# Fitting a nanobody to an aromatic, charged surface

Exposed aromatic rings invite close nonpolar packing, but the charged groups among them need water or a polar partner. A binder must cover the former without stranding the latter. This is the problem posed by a site on a DUF3081 family protein from Shewanella, approached here with a nanobody. All structures and outcomes below are computed predictions, untested by experiment.

Target sequence: MKNELNMTSALNAFNQVVKLGTKNDGIYRYQHIEAWHDFDGYTCYLKACGVTLSLLFHGKYHIDYQQPQQLNDFMSLIDKLSVKGQLG

Starting nanobody: QVQLVESGGGLVQAGGSLRLSCAASGSSISTYLVGWYRQAPGKQRDFLAVIDLGGSTAYADSVKGRFTISRDNAKNTAYLQMNSLKVEDTAVYYCAADRRGSRGGKYWGQGTQVTVSS

The predicted pose of the binder on its target:
Amino acid sequence: MKNELNMTSALNAFNQVVKLGTKNDGIYRYQHIEAWHDFDGYTCYLKACGVTLSLLFHGKYHIDYQQPQQLNDFMSLIDKLSVKGQLG
Amino acid sequence: QVQLVESGGGLVQAGGSLRLSCAASGSSISTYLVGWYRQAPGKQRDFLAVIDLGGSTAYADSVKGRFTISRDNAKNTAYLQMNSLKVEDTAVYYCAADRRGSRGGKYWGQGTQVTVSS
């Protein structure tokens, strides 16, 4: 499948939101991106552009979205944020 | 929407075993991740184990090898088998269920007391 998520990029993006964001009620927020985690970090979540990405244990993931353009916007945002984390 | 009730707690001697149950109602547990936590007096709630929808599991280092999480979707119940219990395992044990991707937090049971005597 061509459209598999890059797990490294997704985790880098998650970590950038946690690093740069403000935490309120268990949710980190950075520039309209929300991140949270559960079960001692074994599950991690990112929400932006109307898309929710779930990063699960053993390398599994799930992406919830309604419109393809939302997913495209989300993936672009994740890539940009992941590159920022690699430089910093 | 899901209600959780823990049972199976009690007093046990160190080295002993207990099996905790987390009975769900109101919704099928099959669509939730289920975890177990515990809280000793004056301490924050500690994660113990989680099982996903497909039966894959993860454990906190402190209980790996001694505790086993499982689920039986037909009985709408999750379990925590606790072996080789230690006095430091004394706590209130909670099960929790979460739909993947929910920001609303987990659904929690009321807790069941486990007391391990030396």

Residues are numbered sequentially along each chain, rather than by an antibody convention. Each mutant is compared with the parent sequence, the best design up to that point. Mutations are always in the binder, whose variable loops are called CDR1, CDR2 and CDR3.

## Mutant 1

Isoleucine goes in place of Leu33 in CDR1, and alanine in place of Lys106 in CDR3. The leucine rests against target Phe39 and Phe57, while the lysine touches target Phe39 and forms a salt bridge with Asp38. Together, the changes greatly decrease predicted affinity. No reliable bound arrangement emerges, and either mutation could be responsible.

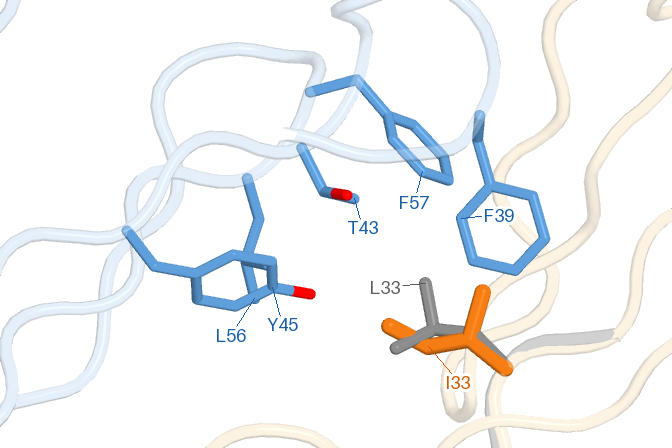
Isoleucine in place of Leu33, laid onto the parent's pose near target Phe39 and Phe57, with the old side chain gray, the new one orange and target residues blue. Each close-up shows one of several predicted models, with close polar atoms joined by dashes; the text follows the consensus of the predictions, so the two can differ.

## Mutant 2

The binder is altered by glutamine in place of Asp98, a CDR3 residue that touches target Phe39 and lies near the like charge of Asp38. Its predicted grip is thereby tightened. Gln98 hydrogen-bonds to target Asp38 and Tyr45 and packs against Asp38 and Phe39. The neutral amide probably turns a repulsion into a favorable polar contact. This mutant becomes the parent sequence.

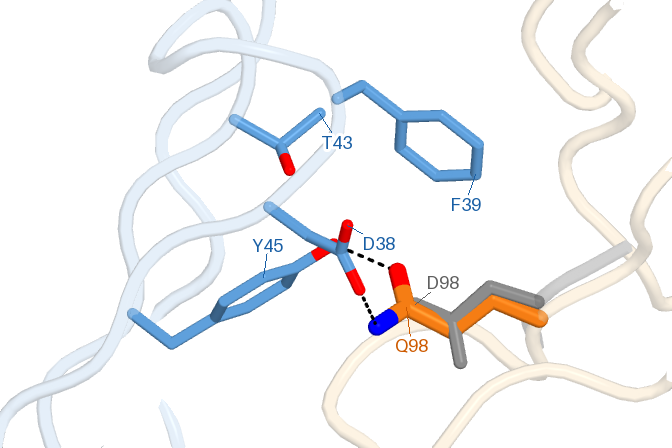
Glutamine in place of Asp98, with target Asp38, Phe39 and Tyr45.

## Mutant 3

Leucine in place of Ser56 accompanies valine in place of Arg103. The CDR2 serine touches target Phe57 and hydrogen-bonds to Lys60. The CDR3 arginine lies against target Ile27 and Trp36 and pairs with Glu34, though positive Arg29 and Lys47 are nearby. The predicted outcome, relative to the parent sequence, is a loss.

Leu56 packs against target Phe57, His58 and Lys60, and Val103 still touches Ile27 and Trp36. The hydrogen bond and salt bridge are gone, however, and nonpolar contact apparently does not make up for them.

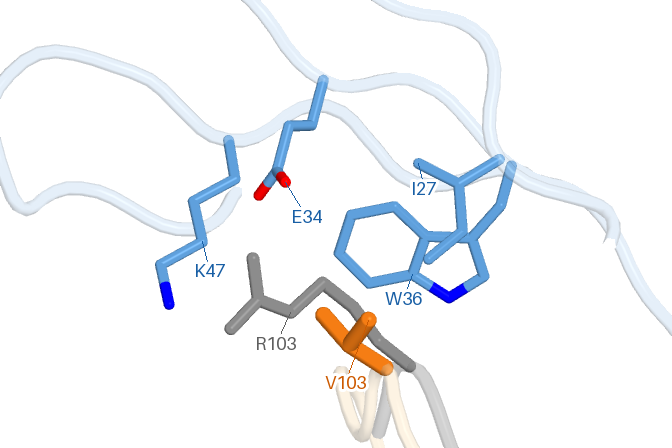
Valine in place of Arg103, with target Ile27, Glu34, Trp36 and Lys47.

## Mutant 4

Leucine in place of Ser56, the partner of target Lys60, now comes with aspartate in place of Ala58, which sits against target Tyr42 and Phe57. The predicted effect on binding is strongly negative, and the model finds no convincing placement. A carboxylate may be costly between aromatic rings, although its effect is not separated from the leucine's.

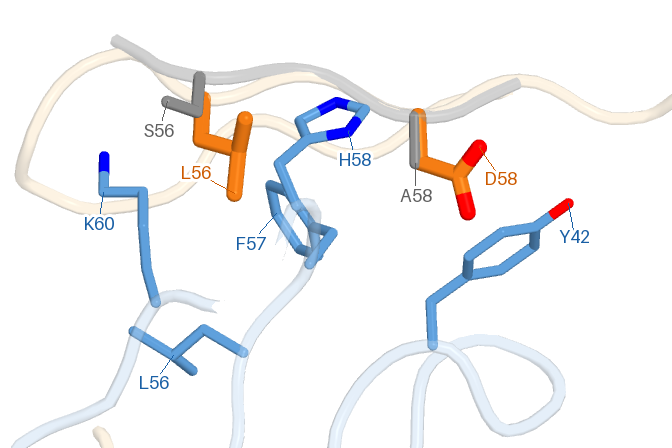
Aspartate in place of Ala58 and leucine in place of Ser56, laid onto the parent's pose near target Tyr42, Phe57 and Lys60.

## Mutant 5

Serine goes in place of Arg100, which reaches from CDR3 to pack against target Ser54 and His62 and hydrogen-bond to the histidine. Against the parent sequence, this mutant is predicted to bind more weakly. Ser100 makes no lasting target contact, presumably because it is too short to span the gap.

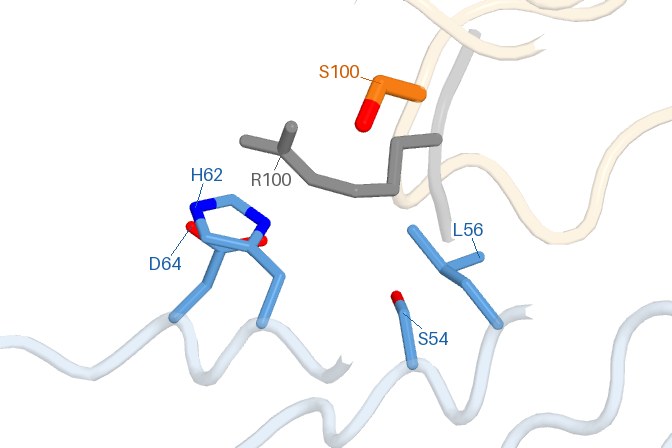
Serine in place of Arg100, with target Ser54, Leu56 and His62.

## Mutant 6

This mutant has only leucine in place of Arg103, the residue that covers target Ile27 and Trp36 and pairs with Glu34. The change sharply decreases predicted affinity and leaves the complex poorly defined. Loss of the salt bridge probably contributes, but Mutant 3 also lacks it and suffers less. The contacts do not explain that difference.

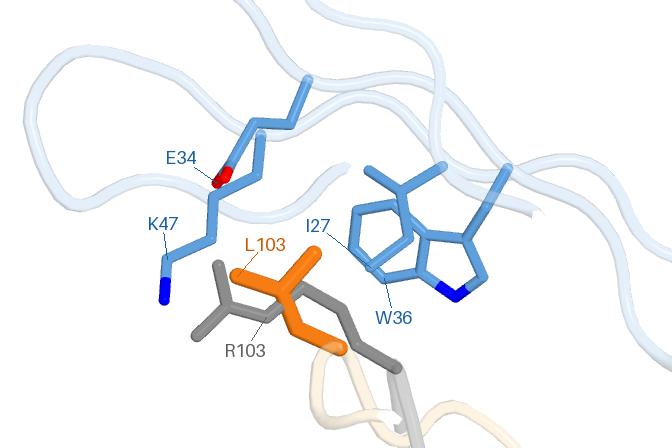
Leucine in place of Arg103, with target Ile27, Glu34 and Trp36.

## Mutant 7

The binder is altered by valine in place of Leu33 and proline in place of Ala58. Both original residues touch target Phe57, with the leucine also meeting Phe39 and the alanine Tyr42. The predicted grip is greatly loosened, with no dependable binding geometry. Valine shortens the reach toward the rings and proline constrains the backbone, so either might disturb the fit.

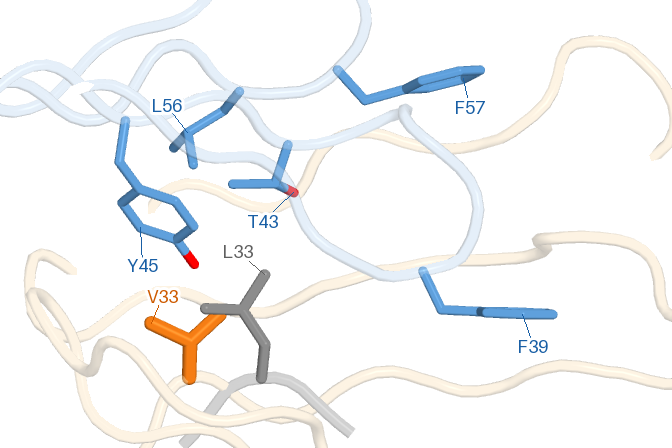
Valine in place of Leu33, with target Phe39 and Phe57.

## Mutant 8

Proline in place of Gly35 is combined with threonine in place of Ser56. The CDR1 glycine only grazes target Phe39, while the serine meets target Phe57 and Lys60. The computed outcome is a large loss.

Pro35 packs against target Phe39, and Thr56 keeps the Lys60 hydrogen bond while touching Phe57 and His58. However, binder Leu33 loses both phenylalanines, and binder Tyr37 loses Phe39. Proline may displace its neighbors, though the two mutations cannot be judged separately.

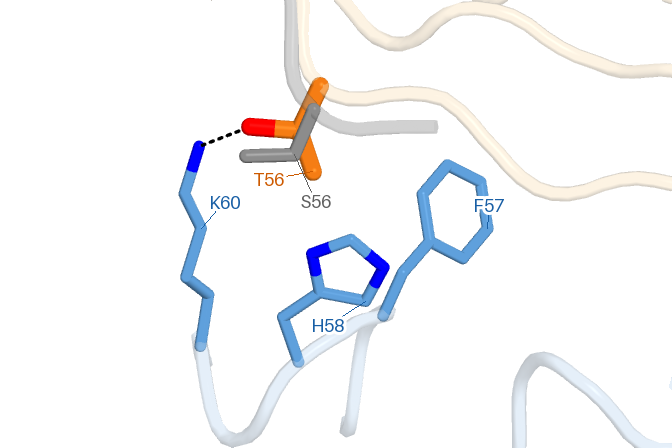
Threonine in place of Ser56, with target Phe57, His58 and Lys60.

## Mutant 9

Alanine goes in place of Thr57, whose CDR2 backbone hydrogen-bonds to target His58. Leucine goes in place of Lys106, which packs against target Asp38 and Phe39 and forms a salt bridge with the aspartate. The predicted effect on binding is positive.

Ala57 keeps the backbone bond, and Leu106 keeps the packing without the salt bridge. Binder Tyr37 gains a hydrogen bond to the backbone of target Phe39, binder Gln98 gains one to target Thr43, and binder Val50 reaches target Tyr42. Meanwhile, binder Leu33 leaves target Phe39 and binder Ser56 leaves target Phe57. The interface seems to settle into a better fit, and both mutations enter the parent sequence.

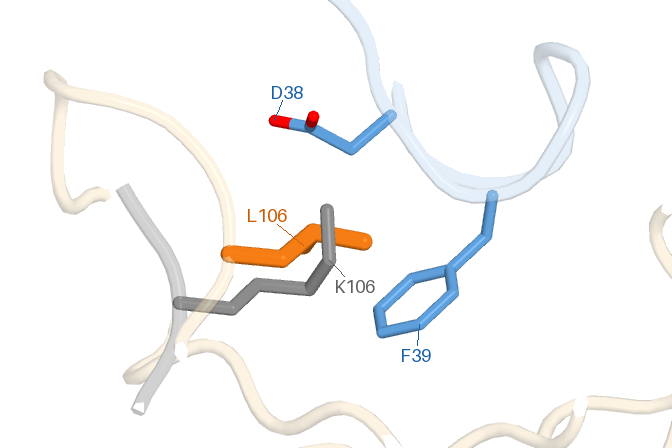
Leucine in place of Lys106, with target Asp38 and Phe39.

## Mutant 10

Glutamate goes in place of Gly101, a CDR3 residue that brushes target Trp36, Tyr45, Thr52 and Ser54. This mutant is predicted to bind far more weakly than the parent sequence. Glu101 touches target Thr52 and the like-charged Asp64. Binder Leu33 loses target Phe57, and binder Tyr37 loses its hydrogen bond. Added bulk may shift the binder, with repulsion as a possible further cost.

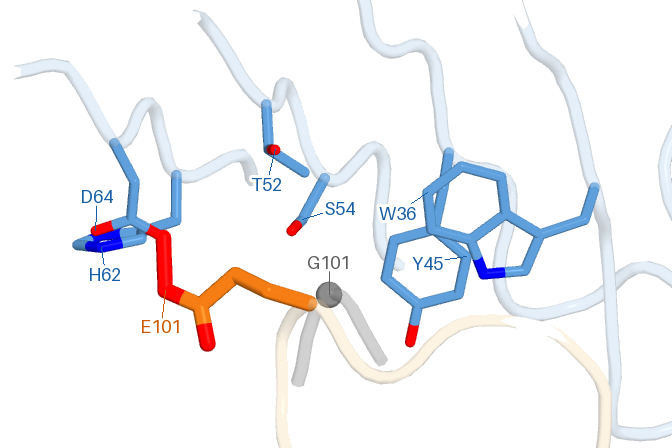
Glutamate in place of Gly101, with target Trp36, Tyr45, Thr52 and Asp64.

## Mutant 11

Tyrosine in place of Gly101 puts an uncharged ring at the same lightly touching position. The change greatly decreases predicted affinity. Tyr101 hydrogen-bonds to target His62 and packs against His62 and Asp64, but binder Leu33 again loses target Phe57, and binder Arg100 loses target Ser54. Since charged and neutral replacements both fare badly, the loop probably needs glycine's small size or backbone freedom.

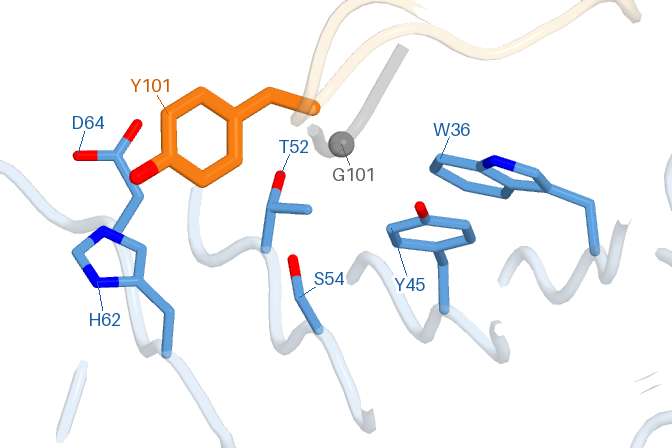
Tyrosine in place of Gly101, with target Trp36, His62 and Asp64.

## Mutant 12

The binder is altered by tyrosine in place of Gly35, which makes only glancing contact with target Phe39. Its predicted grip is severely loosened, and no trustworthy complex results. Taken with Mutant 8, this suggests that the glycine leaves room that the target's ring needs.

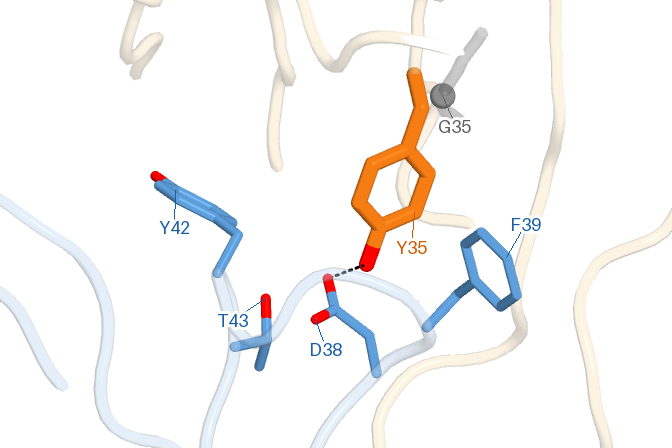
Tyrosine in place of Gly35, with target Asp38, Phe39 and Tyr42.

## Mutant 13

Isoleucine in place of Leu33 is paired with lysine in place of Arg103. The leucine now touches only target Phe57, while the arginine still meets target Ile27, Trp36 and Glu34. The predicted outcome is a large loss, with the binder's placement uncertain. Size and charge are roughly preserved, so shape may matter at either position.

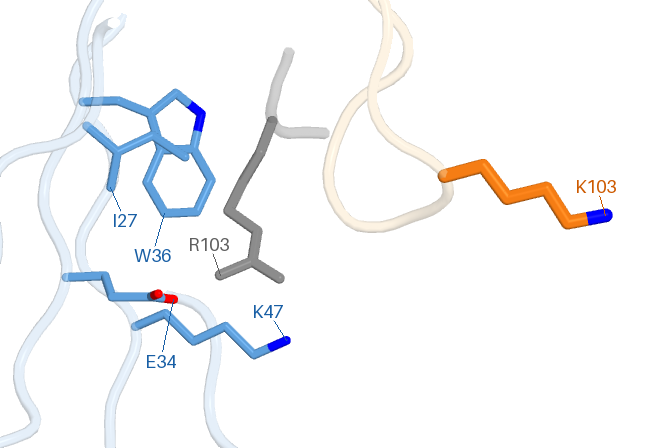
Lysine in place of Arg103, laid onto the parent's pose near target Ile27, Glu34 and Trp36.

## Mutant 14

Threonine returns in place of Ala57, whose backbone bonds to target His58. Alanine goes in place of Leu106, which covers target Asp38 and Phe39. The predicted effect on binding is strongly negative, and no clear binding mode remains.

This sequence differs from the well-seated Mutant 2 only in having alanine rather than lysine at 106. That position therefore seems to need a side chain long enough to reach the target.

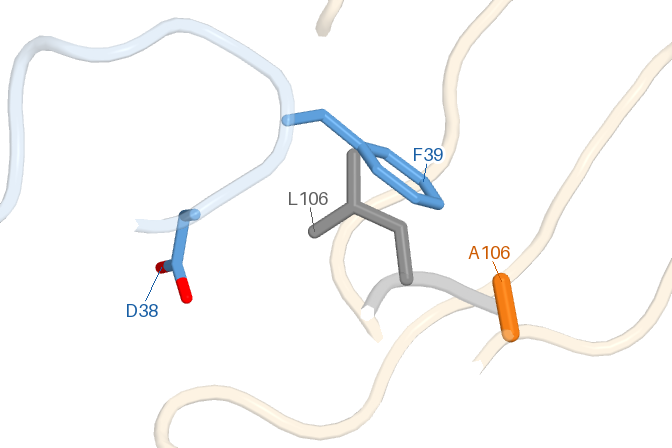
Alanine in place of Leu106, with target Asp38 and Phe39.

## Mutant 15

Isoleucine in place of Leu33, the contact for target Phe57, now appears alone. Against the parent sequence, the mutant is predicted to bind much more weakly. Ile33 touches target Phe39 instead of Phe57. Branching next to the backbone, which valine shares, probably suits this position poorly. This mutation could by itself account for Mutant 13, so the effect of Lys103 remains unknown.

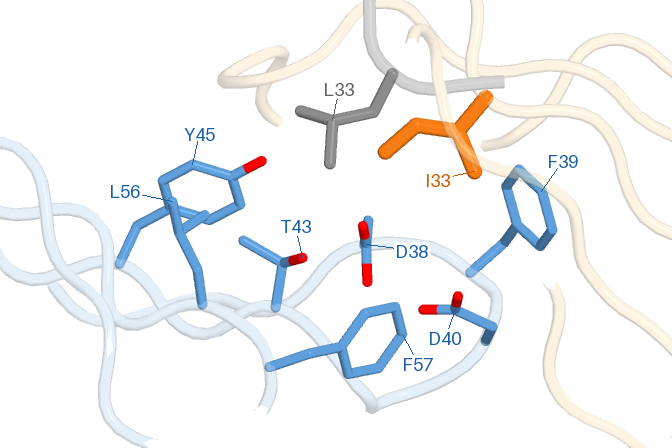
Isoleucine in place of Leu33, with target Phe39 and Phe57.

## Mutant 16

Aspartate goes in place of Gly54, a CDR2 residue with no consistent target contact. The change leaves predicted affinity about the same, although Asp54 forms a salt bridge with target Lys60. Binder Asp52 already pairs with that lysine in the parent sequence, so a second partner may add little. The mutation is not kept.

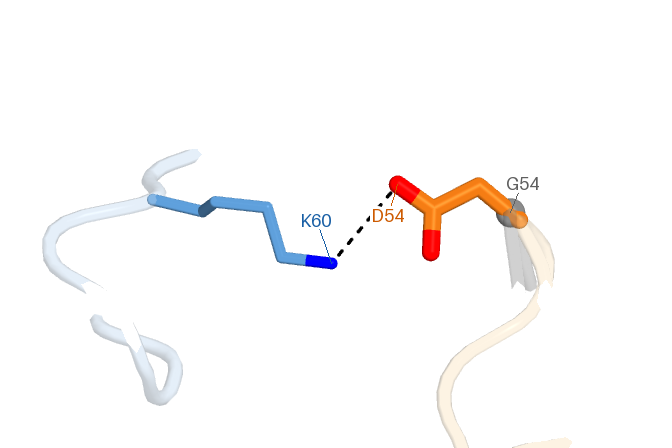
Aspartate in place of Gly54, with target Lys60.

## Mutant 17

The binder is altered by lysine in place of Ser102, whose CDR3 backbone hydrogen-bonds to target Trp36. Its predicted grip is greatly loosened, and the model cannot place it with assurance. A backbone bond need not depend on the side chain, so the contacts leave this unexplained; lysine may change the loop's shape.

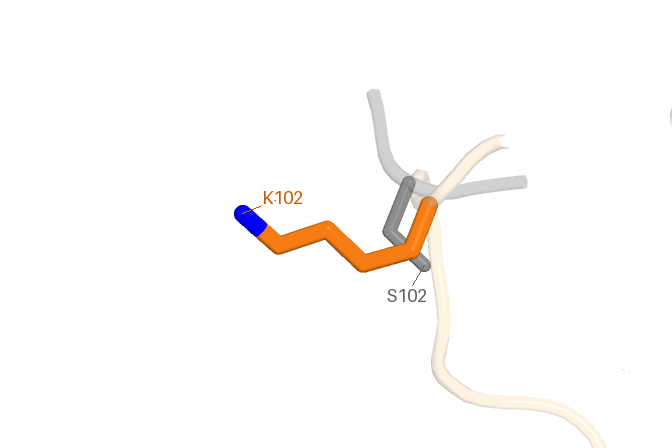
Lysine in place of Ser102, with no target residue close enough to be drawn.

## What the target favors

The best design is Mutant 9, with alanine in place of Thr57, glutamine in place of Asp98 and leucine in place of Lys106. It is predicted to bind better than the starting nanobody, and its interface is modelled with moderate confidence.

Final sequence: QVQLVESGGGLVQAGGSLRLSCAASGSSISTYLVGWYRQAPGKQRDFLAVIDLGGSAAYADSVKGRFTISRDNAKNTAYLQMNSLKVEDTAVYYCAAQRRGSRGGLYWGQGTQVTVSS

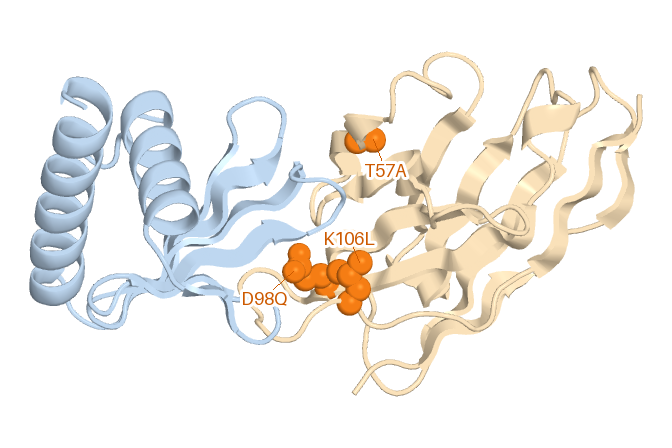
The final complex, with the target pale blue, the binder pale orange and side chains that differ from the start as orange spheres.

The predictions favor close packing around target Phe39, Tyr42 and Phe57. Binder Tyr37, Phe47 and Val50 contribute to it, though none is varied here. Among the residues tried, the preferred ones are leucine at 33, small alanine at 58 and a substantial side chain such as leucine at 106.

Around these rings, the predictions favor well-placed polar groups: neutral Gln98 beside target Asp38, Thr43 and Tyr45, long Arg100 reaching target His62, and Arg103 lying on target Trp36 while pairing with Glu34. Binder Asp52 and Ser56 engage target Lys60, and the binder's backbone at 57, 59 and 102 bonds to target His58, Tyr42 and Trp36, respectively.

They disfavor bulk at binder Gly35 and Gly101, branching next to the backbone at 33, a negative charge at 98, short side chains at 100 and 106, lysine at 102 and a purely nonpolar residue at 103. In these models, a new contact is a poor bargain when it displaces the packing already in place.